# A minibinder for a ferric iron ABC transporter

Our target is a ferric iron ABC transporter from Pseudomonadota.

Target sequence: MDEPFSALDTGLRAATRKATADLLAQAGVASILVTHDQNEALSFASQVAVMRQGRFAQVGTPYEVYSRPVDEETALFLGDALVLPAELRGGRARCAIGEISTDDPHAVGQGRVMLRPEQLVISPSPADGQPLTVRDVDFSGHLSTLTLAMPGQGEPLIVKTVSRQLWRPGAAVRIEVVGEARVFAR

Starting binder: SLEEAELNERRGFIREMIRKYQNGEAGNEFNYALPNTSAERVMRVLSEFSDENEFEPVDDELISVKVR

Computed backbone of the complex, before any changes:
């Protein structure tokens, strides 16, 4: 007899809940998961309800809340994000990583833009560019966290992105953006 | 009070969820994840609808829902 075991790790419990919910769904029975784990919330549900201070901040499908969060706090709760101050105009943003396309053609003035790791492509910088220098790399499998020194003085840029190759300290790189940045206008 | 406001918000959400399910606007795969709340608070609200529906805790975070 399996000994009842309430100390199963978070990963095993999440897989067990998903399997149970799938069996319930096959029987026409819905389910509600109450969780503080954003990975479990996004992978489990057809609808995610983010609540903050007793009010719903956002309700939507996992993809909707992940890709189009209503504010910065919701974005950072639901996953890794690079959030930068930006000057907004005409569906574009000027920020520390250059001029990029945004999801809000009507936003103007100072704001913030959000990018998910899968939107950030690190590539070698051309010789005549203004490169970022890799200071440190934390490789964790499908994702890498790069600490990038920017020209001039200032704090380094910390970027989490999809691991496409192994970068080494000292490498000269640039950041390219896939798709549009999410806008948080101010 | 703040706790009363939170309970009213949850009641409204649960009532709308049930309505969508009953009207066929949500499928049999209708699952919610409710981060930033507790199972106890959710179950307190669900108990208000137990005459119409069956709610069964599967574990300390997962609740099965059978709508009449």
């Amino acid at each position: 007899m399996d000994e009842p075991f309430s100390a199963l790790d978070t990963g095993l419990r999440a897989a067990t809940r998903k399997a149970t919910a799938d069996l319930l769904a096959q029987a026409g029975v819905a389910s509600i998961l109450v969780t503080h784990d954003q990975n479990e919330a996004l992978s489990f549900a057809s609808q995610v309800a983010v609540m903050r201070q007793g009010r719903f901040a956002q309700v939507g499908t996992p993809y909707e809340v992940y890709s189009r969060p209503v504010d910065e706090e919701t974005a950072l709760f639901l996953g890794d994000a690079l959030v930068l101050p930006a000057e907004l105009r005409g569906g574009r943003a000027r920020c520390a990583i250059g001029e990029i396309s945004t999801d809000d053609p009507h936003a103007v003035g100072q704001g913030r833009v959000m990018l998910r790791p899968e939107q950030l492509v690190i590539s070698p910088s051309p010789a005549d560019g203004q490169p970022l220098t890799v200071r440190d790399v934390d490789f964790s499998g499908h994702l890498s966290t790069l600490t990038l020194a920017m020209p001039g003085q200032g704090e380094p840029l910390i970027v989490k992105t999809v691991s496409r190759q192994l970068w080494r300290p000292g490498a000269a790189v640039r950041i390219e953006v896939v798709g549009e940045a999410r806008v948080f206008a101010r | 009070s703040l706790e009363e406001a939170e309970l009213n918000e949850r009641r409204g959400f649960i009532r709308e969820m049930i309505r969508k399910y009953q009207n066929g606007e949500a499928g049999n795969e209708f699952n919610y994840a409710l981060p930033n709340t507790s199972a106890e608070r959710v179950m307190r609200v669900l108990s208000e609808f137990s005459d119409e529906n069956e709610f069964e805790p599967v574990d300390d975070e997962l609740i099965s829902v059978k709508v009449r």

All structures and binding changes here are computed, and none has been confirmed by measurement.

## The loop entering the first strand

Here is the binder carrying p.Phe30Arg, which is predicted to far outperform the starting sequence. Phe30 offers only backbone hydrogen bonding to target Ser31. Arginine keeps that, packs against target Ala25 and adds a backbone hydrogen bond to target Ser46. No salt bridge appears, so fit may matter more than charge. This variant becomes the parent sequence.

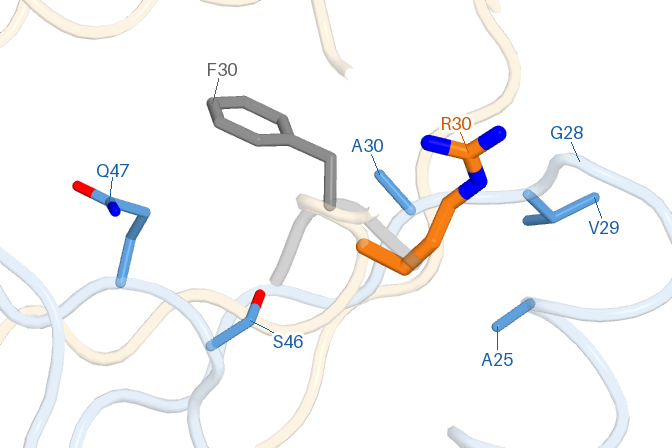
The p.Phe30Arg site near target Ala25 and Ser46, with the old side chain gray, the new one orange and target residues blue. The close-ups each come from a single predicted structure, whose polar contacts are dashed; only those that persist from model to model count as bonds in the text.

## The strands and their neighboring loops

Introducing p.Ala33Arg sharply lowers predicted affinity. Binder Ala33 rests on target Ala41 while its backbone pairs with target Gln47 and Ala49. With arginine, no reliable pose emerges, probably because a long, charged side chain cannot fit there. We keep alanine.

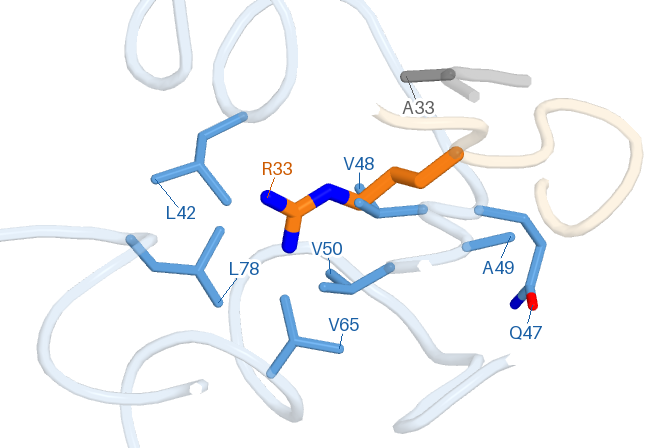
The p.Ala33Arg variant laid onto the parent pose, near target Gln47, Val48 and Ala49.

Given p.Val65Ile, we would expect diminished binding. Both residues pair with the backbone of target Ala30 and lean on target Ile32. However, the binder's first helix loses contacts with target Ile32, Met51 and Gly54, so the extra bulk may nudge it away. Valine stays.

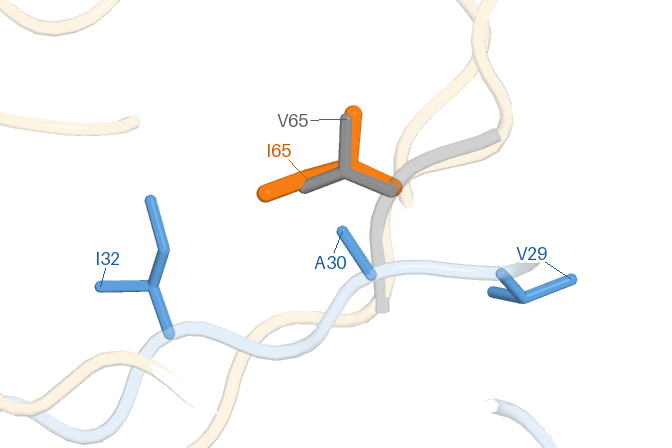
The p.Val65Ile site beside target Ala30 and Ile32.

It would seem that p.Asp60Gln leaves predicted affinity much lower. Binder Asp60 forms salt bridges with target Arg13 and Arg17. Neutral glutamine cannot, and it lands on target Phe77 in a different pose. The charge appears to help position the binder, and we retain it.

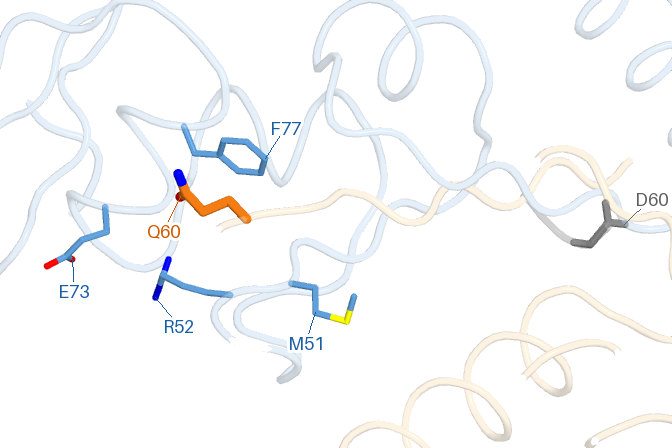
The p.Asp60Gln change, with the old binder laid onto the new pose near target Met51 and Phe77.

Next is the variant carrying p.Asn36Phe, which is predicted to fall far short of the parent sequence. Binder Asn36 hydrogen-bonds to the backbone of target Met51 and touches target Phe77. A phenyl ring cannot supply that bond, which may explain why no convincing complex forms. Asparagine remains.

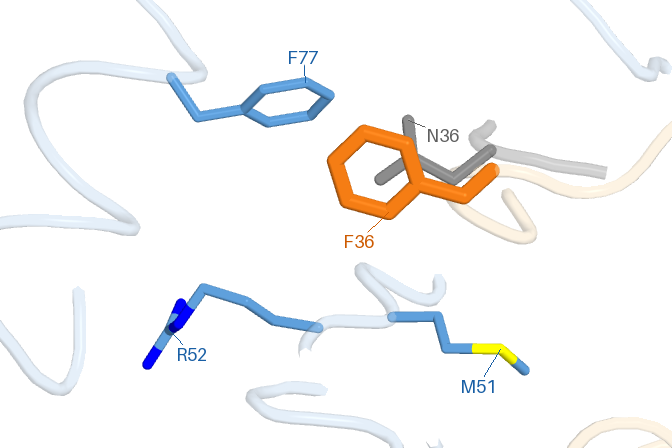
The p.Asn36Phe variant laid onto the parent pose, near target Met51 and Phe77.

Introducing p.Glu29Asp greatly reduces computed affinity. Binder Glu29 lies against target Gln47, whereas the aspartate variant has no dependable pose. The charge is unchanged, so reach may matter, but this modest contact hardly explains such a loss. We keep glutamate.

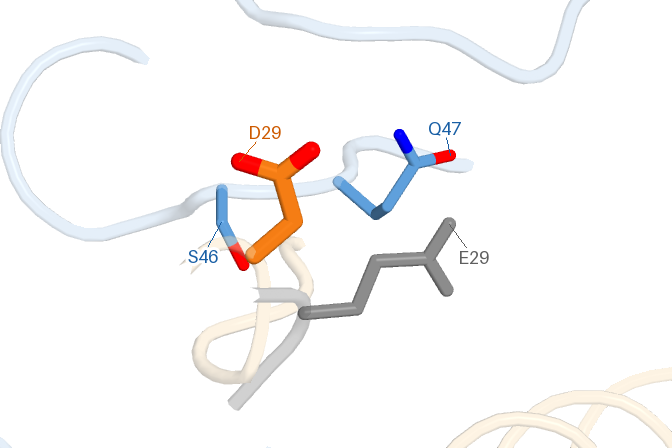
The p.Glu29Asp variant laid onto the parent pose, near target Ser46 and Gln47.

Given p.Tyr32Asn, p.Ala33Val and p.Ala39Glu together, we would expect much weaker binding. In the parent sequence, Tyr32 covers target Ala30, Ile32 and Gln47, Ala33 sits on target Ala41, and Ala39 grazes target Val34. The variant finds no reliable pose and is dropped. Lost aromatic packing, crowding or added charge could each be responsible.

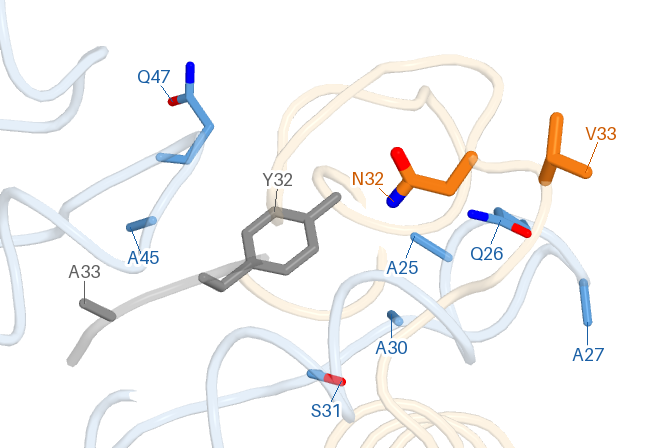
The p.Tyr32Asn and p.Ala33Val changes laid onto the parent pose, near target Ala30, Ser31 and Gln47.

Combining p.Glu29Ala, p.Ala33Met and p.Asn36Glu appears to leave predicted affinity far lower. The binder docks differently: its Ala29 has no steady partner, Met33 moves to target Val29, and Glu36 trades target Met51 and Phe77 for Gly28 and Ala30. We cannot single out a culprit, and we discard the set.

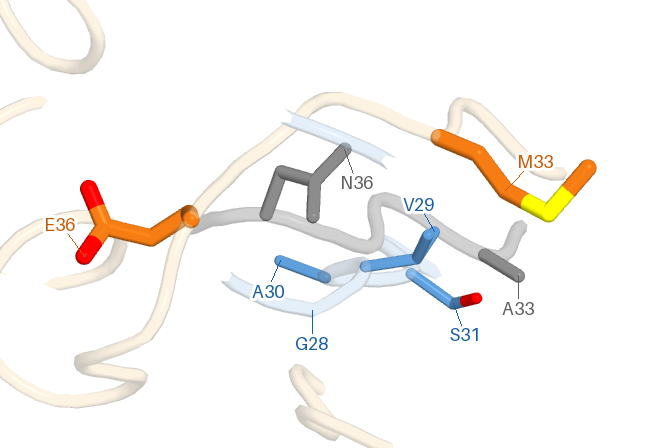
The p.Ala33Met and p.Asn36Glu changes, with the old binder laid onto the new pose near target Gly28 to Ser31.

## The first helix and the region around the third strand

Here is the binder with p.Tyr21His, which is predicted to outperform the parent sequence. Tyrosine packs against target Ala30, while the smaller histidine only brushes it. Binder Tyr32 also loses touch with that alanine. These contacts do not explain the gain, but His21 is carried forward.

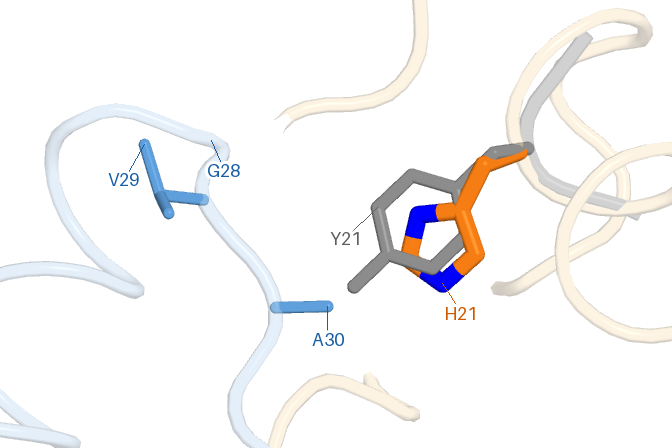
The p.Tyr21His site beside target Gly28, Val29 and Ala30.

Introducing p.Asp60Gln into this new parent sequence greatly lowers predicted affinity. The salt bridge to target Arg13 disappears, and the binder relocates, bringing Gln60 to target His36, Arg52 and Phe77. Seeing this in both backgrounds strengthens the case for a charged anchor. Aspartate stays.

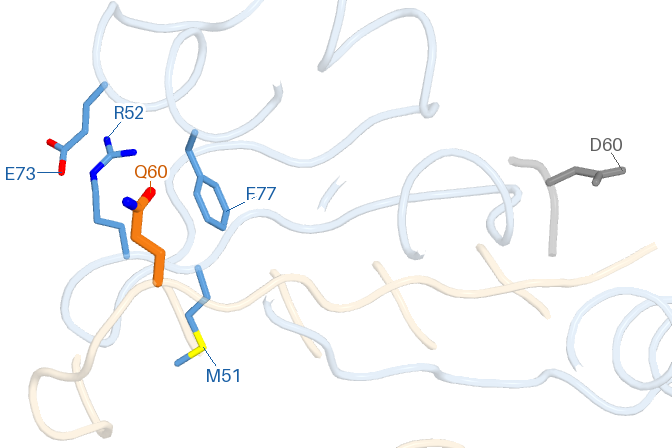
The p.Asp60Gln change, with the old binder laid onto the new pose near target Arg52 and Phe77.

Given p.Phe13Trp, p.Glu61His and p.Lys66Trp, we would expect greatly diminished binding. Binder Phe13 nestles against target Ala49 and Phe56, Glu61 forms a salt bridge with target Arg17, and Lys66 touches target Val29. The variant cannot be placed with confidence and is set aside. Bulkier rings or the missing acid might be responsible.

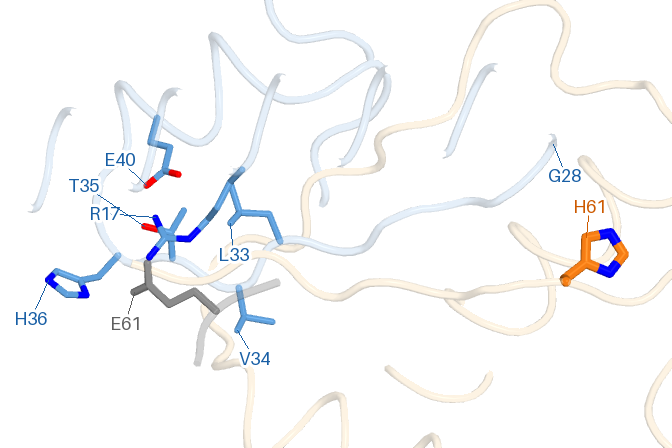
The p.Glu61His change laid onto the parent pose, near target Arg17, Val34 and Glu40.

It would seem that p.Ser64Ala leaves computed affinity much lower. Binder Ser64 only skims target Leu24 and Val29 through Ser31. With alanine the pose shifts, putting this position against target Leu33, Ala41, Phe44 and Ala45. Perhaps the hydroxyl discourages that more hydrophobic placement, though its own contacts reveal little. We keep serine.

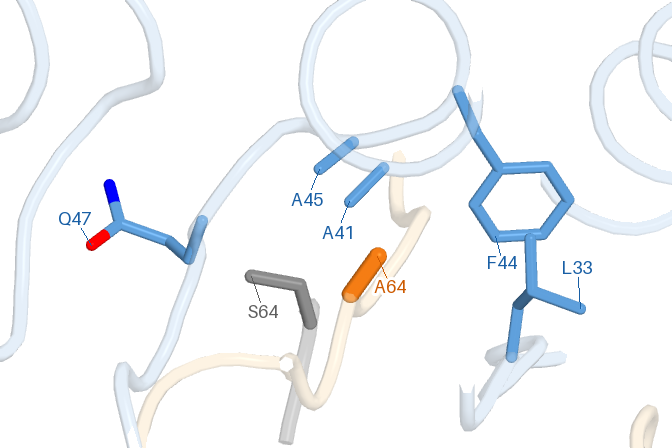
The p.Ser64Ala change, with the old binder laid onto the new pose near target Leu33, Ala41 and Phe44.

## The helix face and the flanking strands

Now consider the binder carrying p.Ala5Leu, which is predicted to roughly match the parent sequence. Both side chains rest on target Gly54, and the larger one finds no new partner. The parent sequence is unchanged.

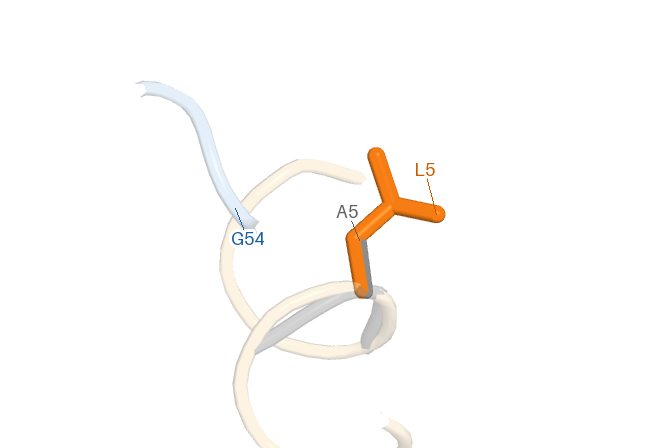
The p.Ala5Leu site beside target Gly54.

Introducing p.Glu6Thr, p.Ser38His and p.Glu61Val sharply reduces predicted affinity. Binder Glu6 lies along target Met51 and Gly54, Ser38 grazes target Val34, and Glu61 pairs with target Arg17. No trustworthy pose remains, so we drop the variant. Losing Glu61 is again a plausible cause, despite its closeness to the like-charged target Glu40, but it is never changed alone.

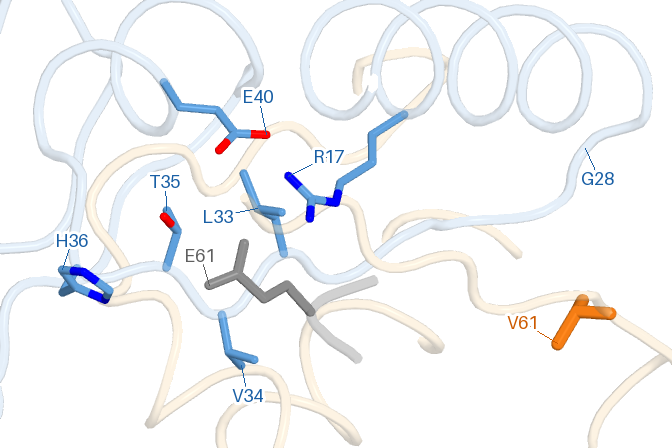
The p.Glu61Val change laid onto the parent pose, near target Arg17, Val34 and Glu40.

Given p.Ala5Leu, p.Arg10Leu and p.Pro35Met, we would expect improved binding. Binder Leu5 still rests on target Gly54, while Leu10 packs against target Met51, which arginine only brushes. Pro35 contacts just target Phe77; methionine also reaches target His36, Gln38, Ala41 and Val50, and pairs with the backbone of target Ala49 and Met51.

Unlike proline, methionine has a backbone NH to donate, which suits strand pairing. Since p.Ala5Leu alone makes little difference, the gain probably involves the other changes, though we cannot separate them. All three enter the parent sequence.

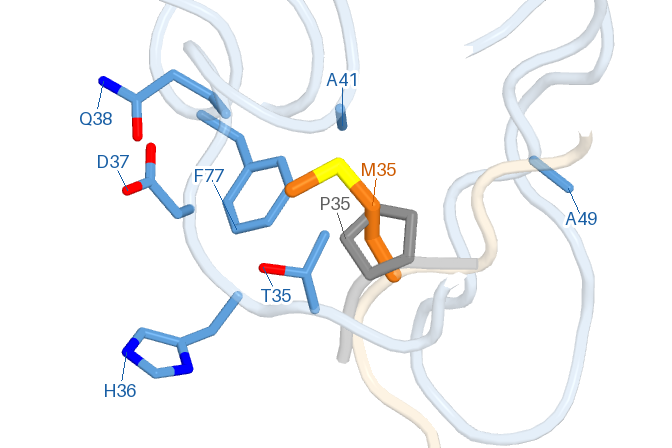
The p.Pro35Met site among target His36, Gln38, Ala41, Ala49 and Phe77.

It would seem that p.Leu62Asp leaves predicted affinity lower. Binder Leu62 packs against target Arg17, Leu33 and Phe44. Aspartate keeps only the Arg17 contact, without forming a salt bridge. Minor gains elsewhere apparently do not repay the lost hydrophobic packing, so leucine stays.

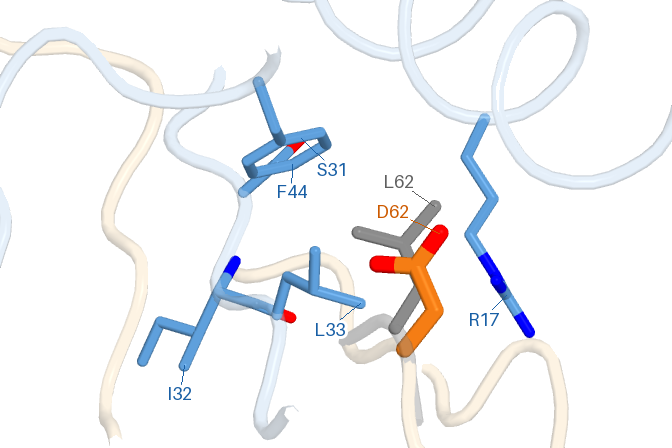
The p.Leu62Asp site near target Arg17, Leu33 and Phe44.

## The whole interface

The best design carries p.Ala5Leu, p.Arg10Leu, p.Tyr21His, p.Phe30Arg and p.Pro35Met. Its interface is modelled with confidence, and it is predicted to bind far better than the starting binder.

Final sequence: SLEELELNELRGFIREMIRKHQNGEAGNERNYALMNTSAERVMRVLSEFSDENEFEPVDDELISVKVR

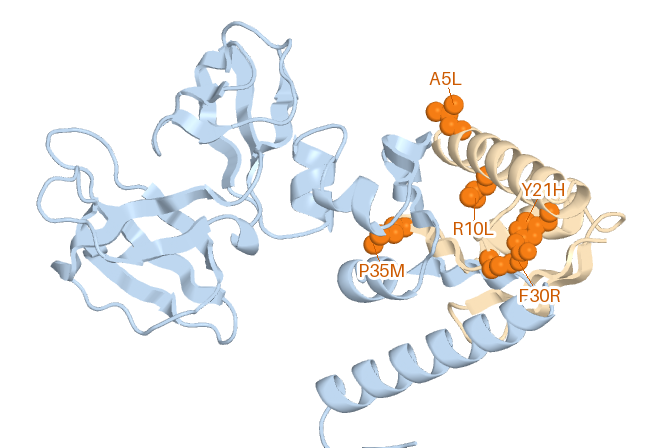
The final complex, with the target pale blue, the binder pale orange and side chains that differ from the start as orange spheres.

So what does this target want? The predictions favor backbone pairing: binder residues 30 to 35 run between target segments 31 to 35 and 46 to 51, while binder residues 61, 63 and 65 pair with target Val34, Ile32 and Ala30.

On that framework, they favor binder Arg30, a small Ala33, a polar Asn36 and a hydrophobic Leu62. Binder Asp60, and probably Glu61, should stay acidic opposite target Arg13 and Arg17. Binder Tyr32, Phe13, Met35 and Leu10 supply packing, although none is tested alone. Histidine is preferred at binder position 21, and position 5 accepts alanine or leucine.

In the binder, the predictions argue against adding bulk at 33 or 65, placing a ring at 36, neutralizing 60 or putting an acid at 62. They also discourage trimming Glu29 or Ser64, whose light contacts understate their apparent importance.